User: How does this nanobody sit on its target, a transcription factor TFIIB cyclin-like domain-containing protein from an unclassified Thermoproteus?

Target, possibly a single domain: MDAPGYILNTSIKVLESIDKRKIQGKNPRVVAGTIFYLVSNRYGLSYDKNNIAKRLNISKLSIRDTAVYLKKICKELR

Starting nanobody: DVQLVESGGGVVQPGGSLRLSCVASGYLSDFFSIGWYRQAPGKEREKVAHIILIGILVYADSAKGRFTISRDESKNTVYLQMNSLRPEDTAAYYCRAIPLRNFRSYWGQGTLVTVSS

Reply: It lies against a largely hydrophobic helical surface. In CDR1, F32 touches target S11, L15 and A32. CDR2 covers target L8, F36 and L56 and pairs with the target's N-terminal backbone, while CDR3 reaches target I12, L15 and P28. Framework K47 hydrogen-bonds to target N9. Numbering is sequential along each chain, not by an antibody scheme. All structures and outcomes here are computed, and none is confirmed by experiment.

User: What does I52V do in CDR2, where the isoleucine rests on target L8?

Reply: It is predicted to be neutral and is not kept. Valine still touches L8 and adds target F36, while binder L53 picks up target G33. Either branched hydrophobic residue seems to serve.

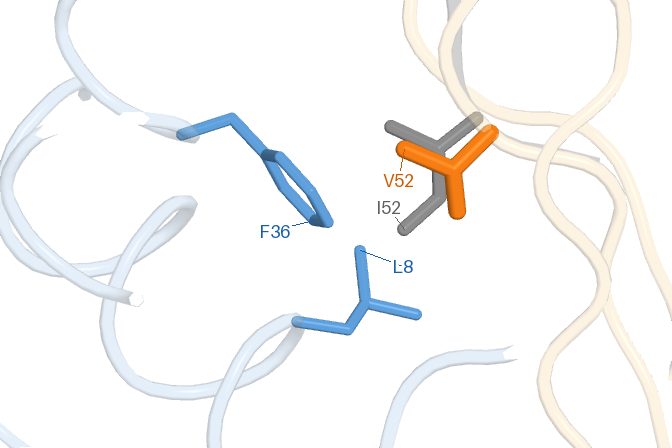
Binder I52V near target L8 and F36, with the old side chain gray, the new one orange and target residues blue. Dashes in these pictures mark polar contacts in a single prediction; the text follows the consensus of the predictions, so the two can differ.

User: And V58L+F103Y? V58 in CDR2 touches target A3, and F103 in CDR3 touches target L15.

Reply: Computed binding stays about level, so the starting design stands. L58 shifts to target P4, and Y103 keeps L15 while adding target K20. Binder L57 loses its backbone hydrogen bond with A3, so gains and losses may cancel.

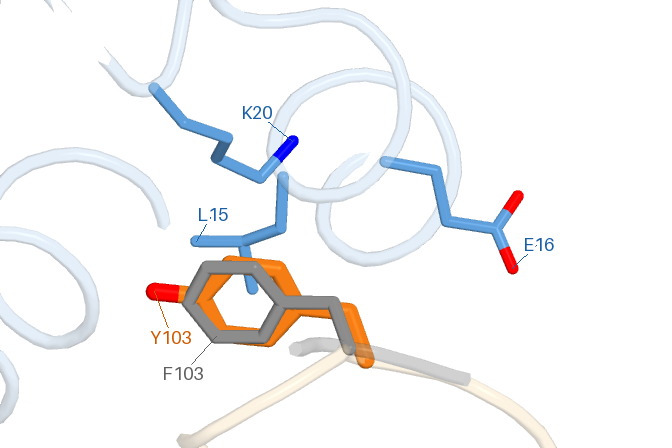
F103Y beside target L15, E16 and K20.

User: What about F32P+L53V? F32 contacts target S11, L15 and A32, and L53 in CDR2 contacts target A32, F36 and L56.

Reply: The pair is predicted to destabilize the complex greatly and is dropped. No reliable pose emerges. Shrinking two hydrophobic side chains probably leaves gaps, and proline may distort CDR1, but the effects cannot be separated.

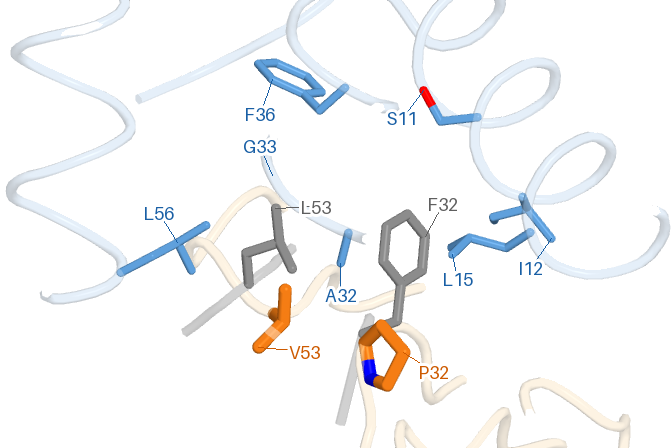
F32P+L53V with target S11, L15, A32, F36 and L56.

User: Suppose L53A alone replaces that leucine against target A32, F36 and L56?

Reply: The modelled interaction gets weaker, so leucine stays. The pose is again too uncertain to read. Alanine's single methyl group presumably cannot fill the space leucine occupies.

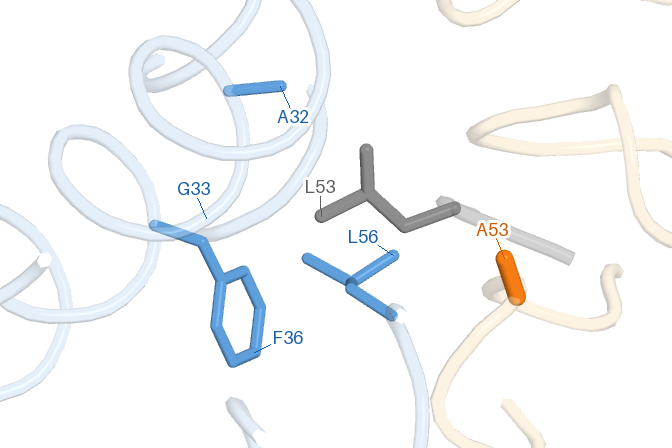
L53A near target A32, G33, F36 and L56.

User: How does L57T+V58I fare in CDR2? L57 forms backbone hydrogen bonds with target M1 and A3, and V58 touches A3.

Reply: It is about equal by the score and is not adopted. T57 retains the backbone pairing and adds hydrogen bonds to target D2 and the M1 backbone, while I58 touches target A3 and L8. The extra polar bonds may merely replace bonds to water.

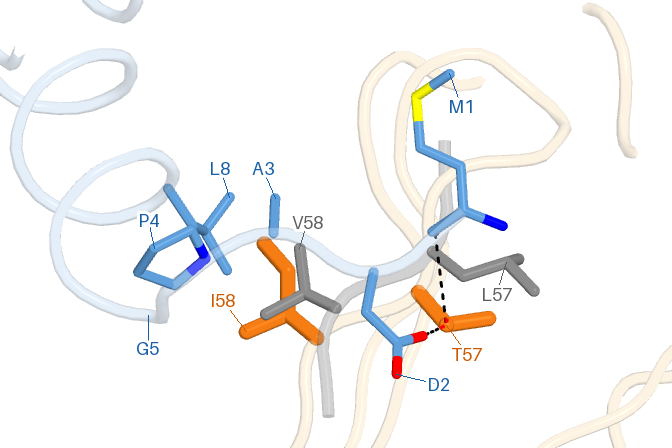
L57T+V58I along target M1, D2, A3 and L8.

User: In CDR3, I98 sits on target I12. What happens with I98F?

Reply: Computed binding goes up, making this the best design so far. F98 spans target I12, L15 and E16, and binder F103 gains target I23. The broad ring likely covers more of the helix face than isoleucine can.

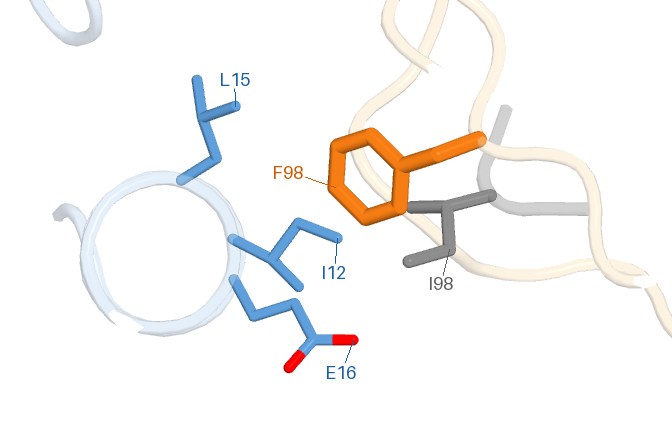
I98F against target I12, L15 and E16.

User: On that design, what does F32Y+R96Q do? F32 now touches target S11, I12, L15 and F36. R96 in CDR3 touches I12 and forms a salt bridge with target E16.

Reply: The pair is predicted to be beneficial, and both changes join I98F. Y32 preserves the ring's contacts and hydrogen-bonds to S11, Q96 has no lasting target contact, and binder K47 regains target L8. The new hydrogen bond may help and the salt bridge appears dispensable, but neither change can be credited alone.

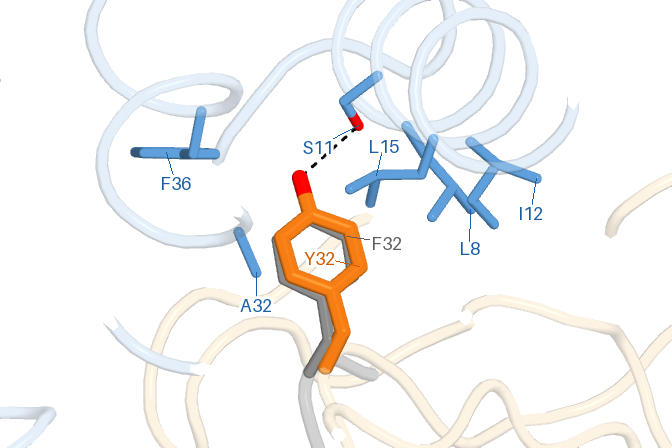
F32Y with target S11, I12, L15 and F36.

User: What about Y32G+F98I? Y32 bonds to target S11 and touches I12, L15 and F36, while F98 covers target I12, L15 and E16.

Reply: It is far inferior by the score and is discarded. The model finds no dependable placement. Removing both rings probably strips much of the cover from I12 and L15, though each change's share is unknown.

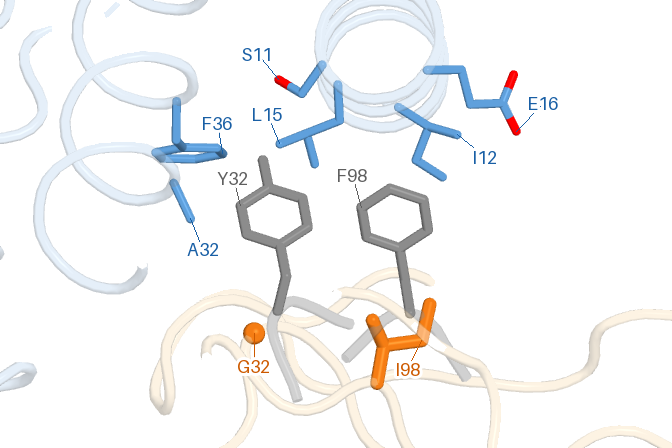
Y32G+F98I around target S11, I12, L15, E16 and F36.

User: How about F98Y+S105A in CDR3? F98 lies on target I12, L15 and E16, and S105 only grazes E16.

Reply: The modelled interaction gets weaker, and neither change is kept. Y98 touches I12 and hydrogen-bonds to E16 but leaves L15, while A105 makes no stable contact. Losing L15 may matter, although this trial cannot assign the cost.

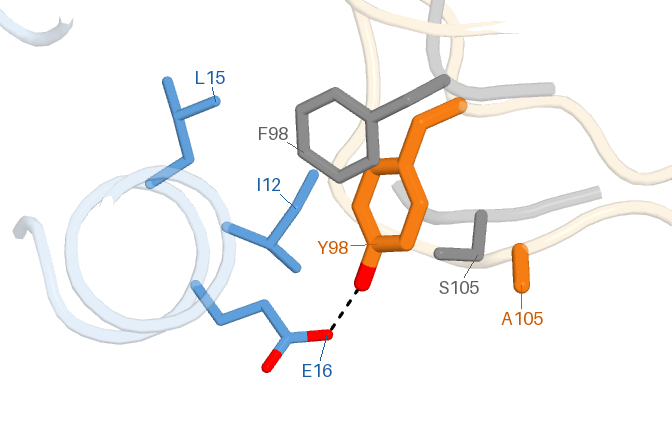
F98Y+S105A near target I12, L15 and E16.

User: In the best design so far, L53 contacts target F36 and L56. What does L53P do?

Reply: Computed binding goes down sharply, so leucine remains. P53 loses hold of the target. Binder I54 moves onto F36 and L56, and binder I56 reaches target D2, evidently without compensating. As with alanine, the side chain is probably too short, and proline may also reshape the loop.

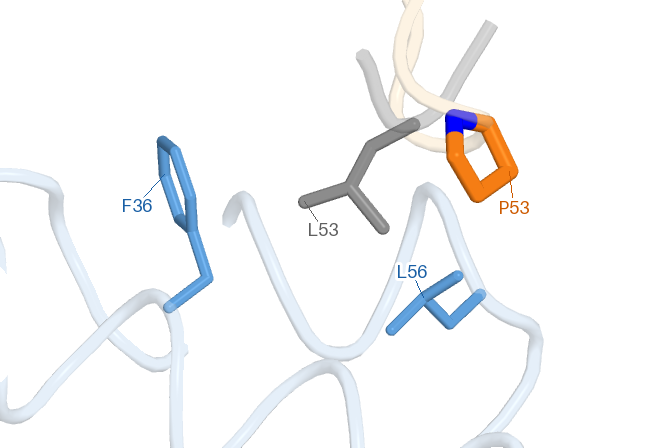
L53P beside target F36 and L56.

User: Y59 in CDR2 just brushes target D2 and A3. What comes of Y59S?

Reply: It is predicted to be strongly deleterious and is rejected. S59 has no persistent target contact, but losing such a light touch does not explain the size of the drop. Tyrosine may support the nanobody's own structure around CDR2.

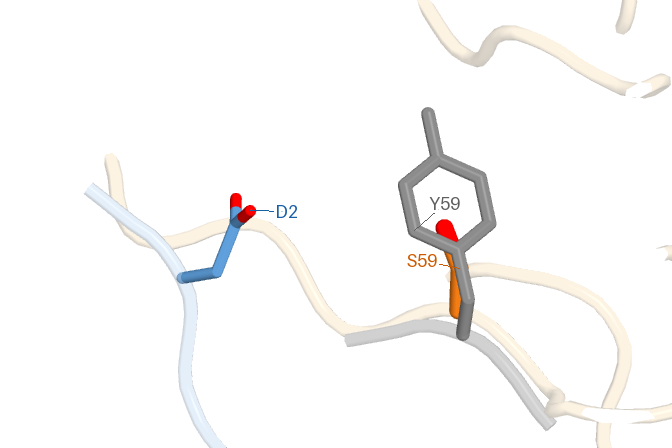
Y59S near target D2.

User: What does F98Y do by itself, at the ring covering target I12, L15 and E16?

Reply: It is predicted to destabilize the complex, so F98 stays. Tyrosine again keeps I12, hydrogen-bonds to E16 and loses L15, showing that S105A is not needed for a drop. The hydroxyl may pull the ring away from its hydrophobic seat.

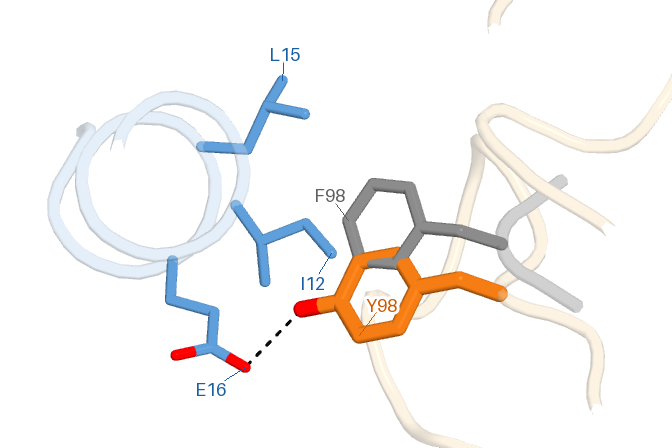
F98Y with target I12, L15 and E16.

User: And G55Q in CDR2, where glycine lightly touches target M1 and R55?

Reply: That design is inferior by the score and is set aside. Q55 hydrogen-bonds to target N51 and lies against R55, so the contacts do not account for the loss. The turn may need a backbone shape that glycine adopts most easily.

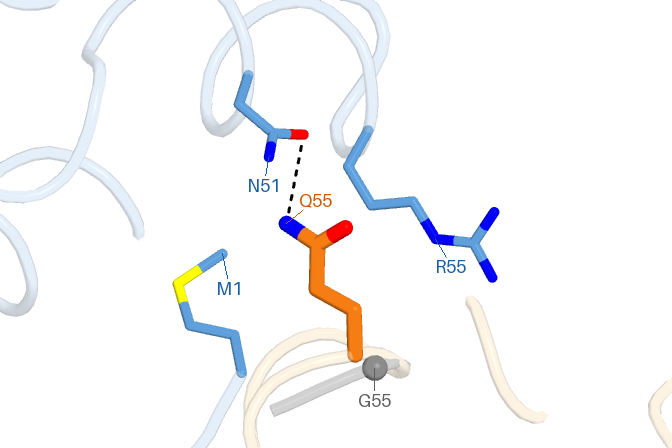
G55Q near target M1, N51 and R55.

User: L100 in CDR3 now leans on target R29. What happens with L100P?

Reply: The modelled interaction gets much weaker, and the change is dropped. P100 touches target P28 instead, and binder I54 gains target L56. Proline probably lacks the reach to lie along R29, and it also constrains the loop.

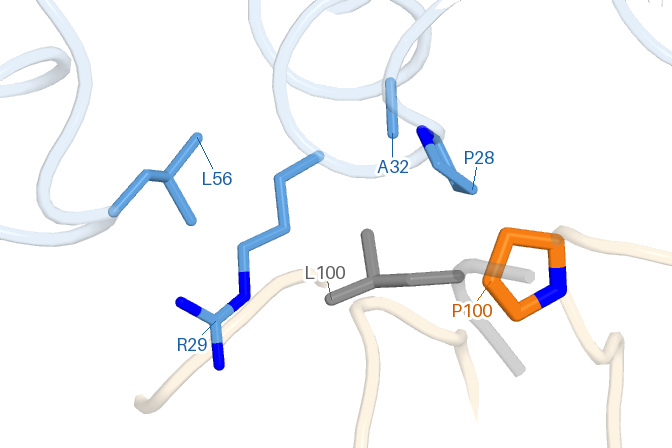
L100P with target P28, R29, A32 and L56.

User: What about F98L, replacing the ring on target I12, L15 and E16?

Reply: Computed binding goes down, so phenylalanine is retained. L98 touches the same residues, and binder S105 gains a hydrogen bond to E16 involving backbone, but binder Y32 loses I12. Taken with isoleucine and tyrosine, this suggests the site prefers a flat, wholly nonpolar ring.

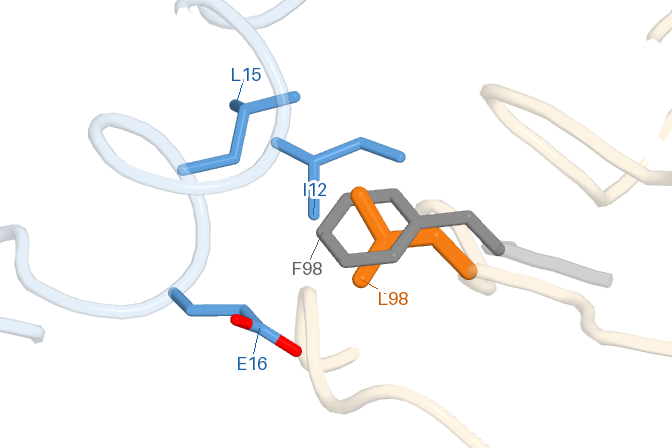
F98L against target I12, L15 and E16.

User: H50, at the base of CDR2, contacts target L8. How does H50Y do?

Reply: It is predicted to be deleterious and is not carried forward. Y50 also contacts L8, so the contacts offer no explanation. The larger ring might crowd its neighbours.

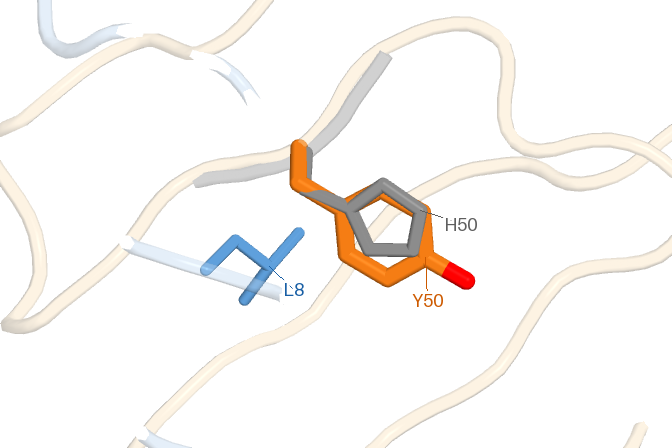
H50Y beside target L8.

User: What does L100A do, given that the leucine rests on target R29?

Reply: It is predicted to destabilize the complex severely, leaving L100 in place. A100 only skims target L15, P28 and A32. Binder R101 gains P28, but binder S29 loses its backbone hydrogen bond to R29. Since alanine and proline both fare badly, leucine's length likely matters more than loop flexibility alone.

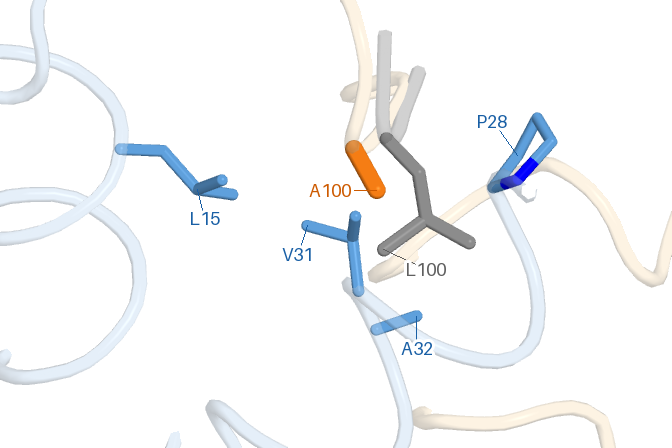
L100A near target L15, P28, V31 and A32, with the old binder laid onto the new pose.

User: And Y32Q? The tyrosine bonds to target S11 and touches I12, L15 and F36.

Reply: Computed binding goes down steeply, so tyrosine stays. No trustworthy pose results. Glutamine can form hydrogen bonds but lacks a broad nonpolar face, suggesting that the ring shared by phenylalanine and tyrosine is the main requirement.

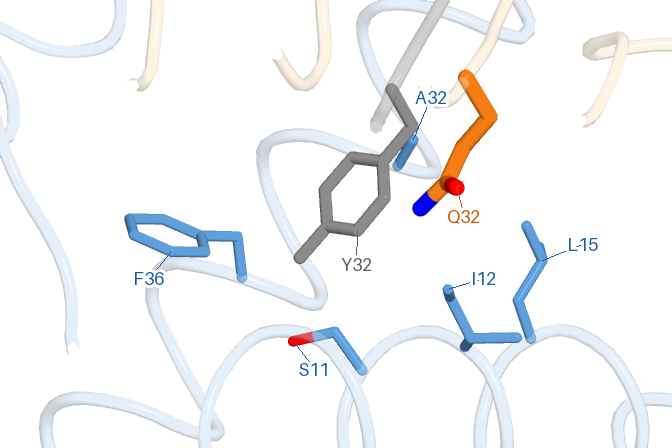
Y32Q among target S11, I12, L15, A32 and F36.

User: R101 in CDR3 has no consistent target contact. What does R101W do?

Reply: It is predicted to stabilize the complex and becomes the best design so far. W101 makes only a glancing contact with target P28, too little to explain the gain. Tryptophan may steady the loop, or removing a positive charge near target R29 may help.

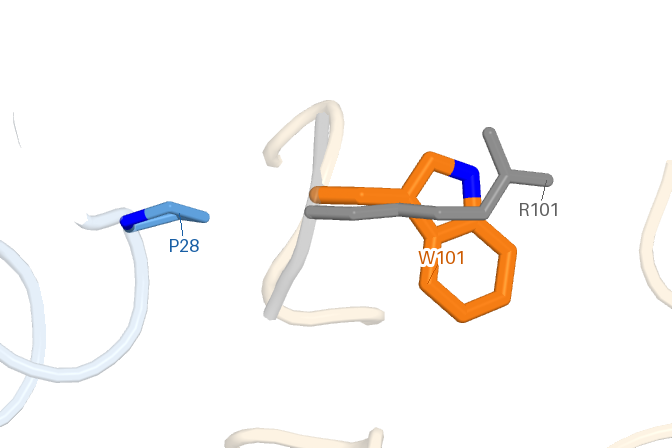
R101W near target P28.

User: Which design comes out best overall?

Reply: The one carrying F32Y+R96Q+I98F+R101W. It is far superior to the start by the score, though its predicted interface is only moderately confident.

Final nanobody: DVQLVESGGGVVQPGGSLRLSCVASGYLSDFYSIGWYRQAPGKEREKVAHIILIGILVYADSAKGRFTISRDESKNTVYLQMNSLRPEDTAAYYCQAFPLWNFRSYWGQGTLVTVSS

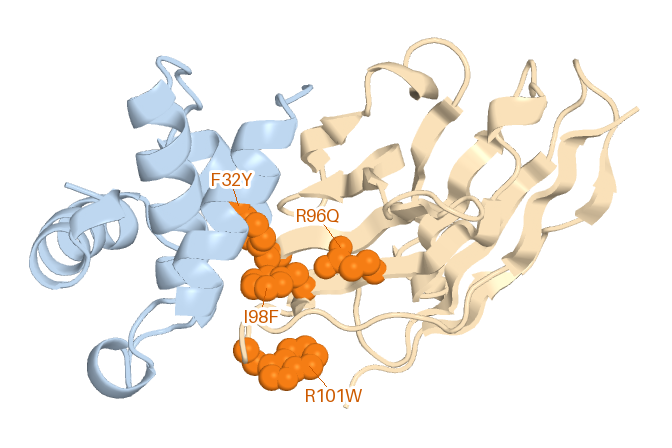
The whole final complex, with the target pale blue, the binder pale orange and side chains that differ from the start as orange spheres.

User: What does this target want from a binder?

Reply: The predictions favor hydrophobic cover of its helices, led by an aromatic ring at binder position 32 over target S11, I12, L15 and F36, and phenylalanine at 98 over target I12, L15 and E16. They favor leucine at binder 53 against target F36 and L56, and at binder 100 against target R29. Binder L57 pairs with the target's N-terminal backbone, and binder K47 and D30 supply polar links to target N9 and R29.

Binder H50, G55 and Y59 are best retained, and tryptophan is preferred to arginine at 101, for less clear reasons. The conservative changes tried at binder 52, 57, 58 and 103 appear tolerated. The predictions argue against shortening the hydrophobic anchors, putting proline in their place, or trading nonpolar packing for a hydrogen bond.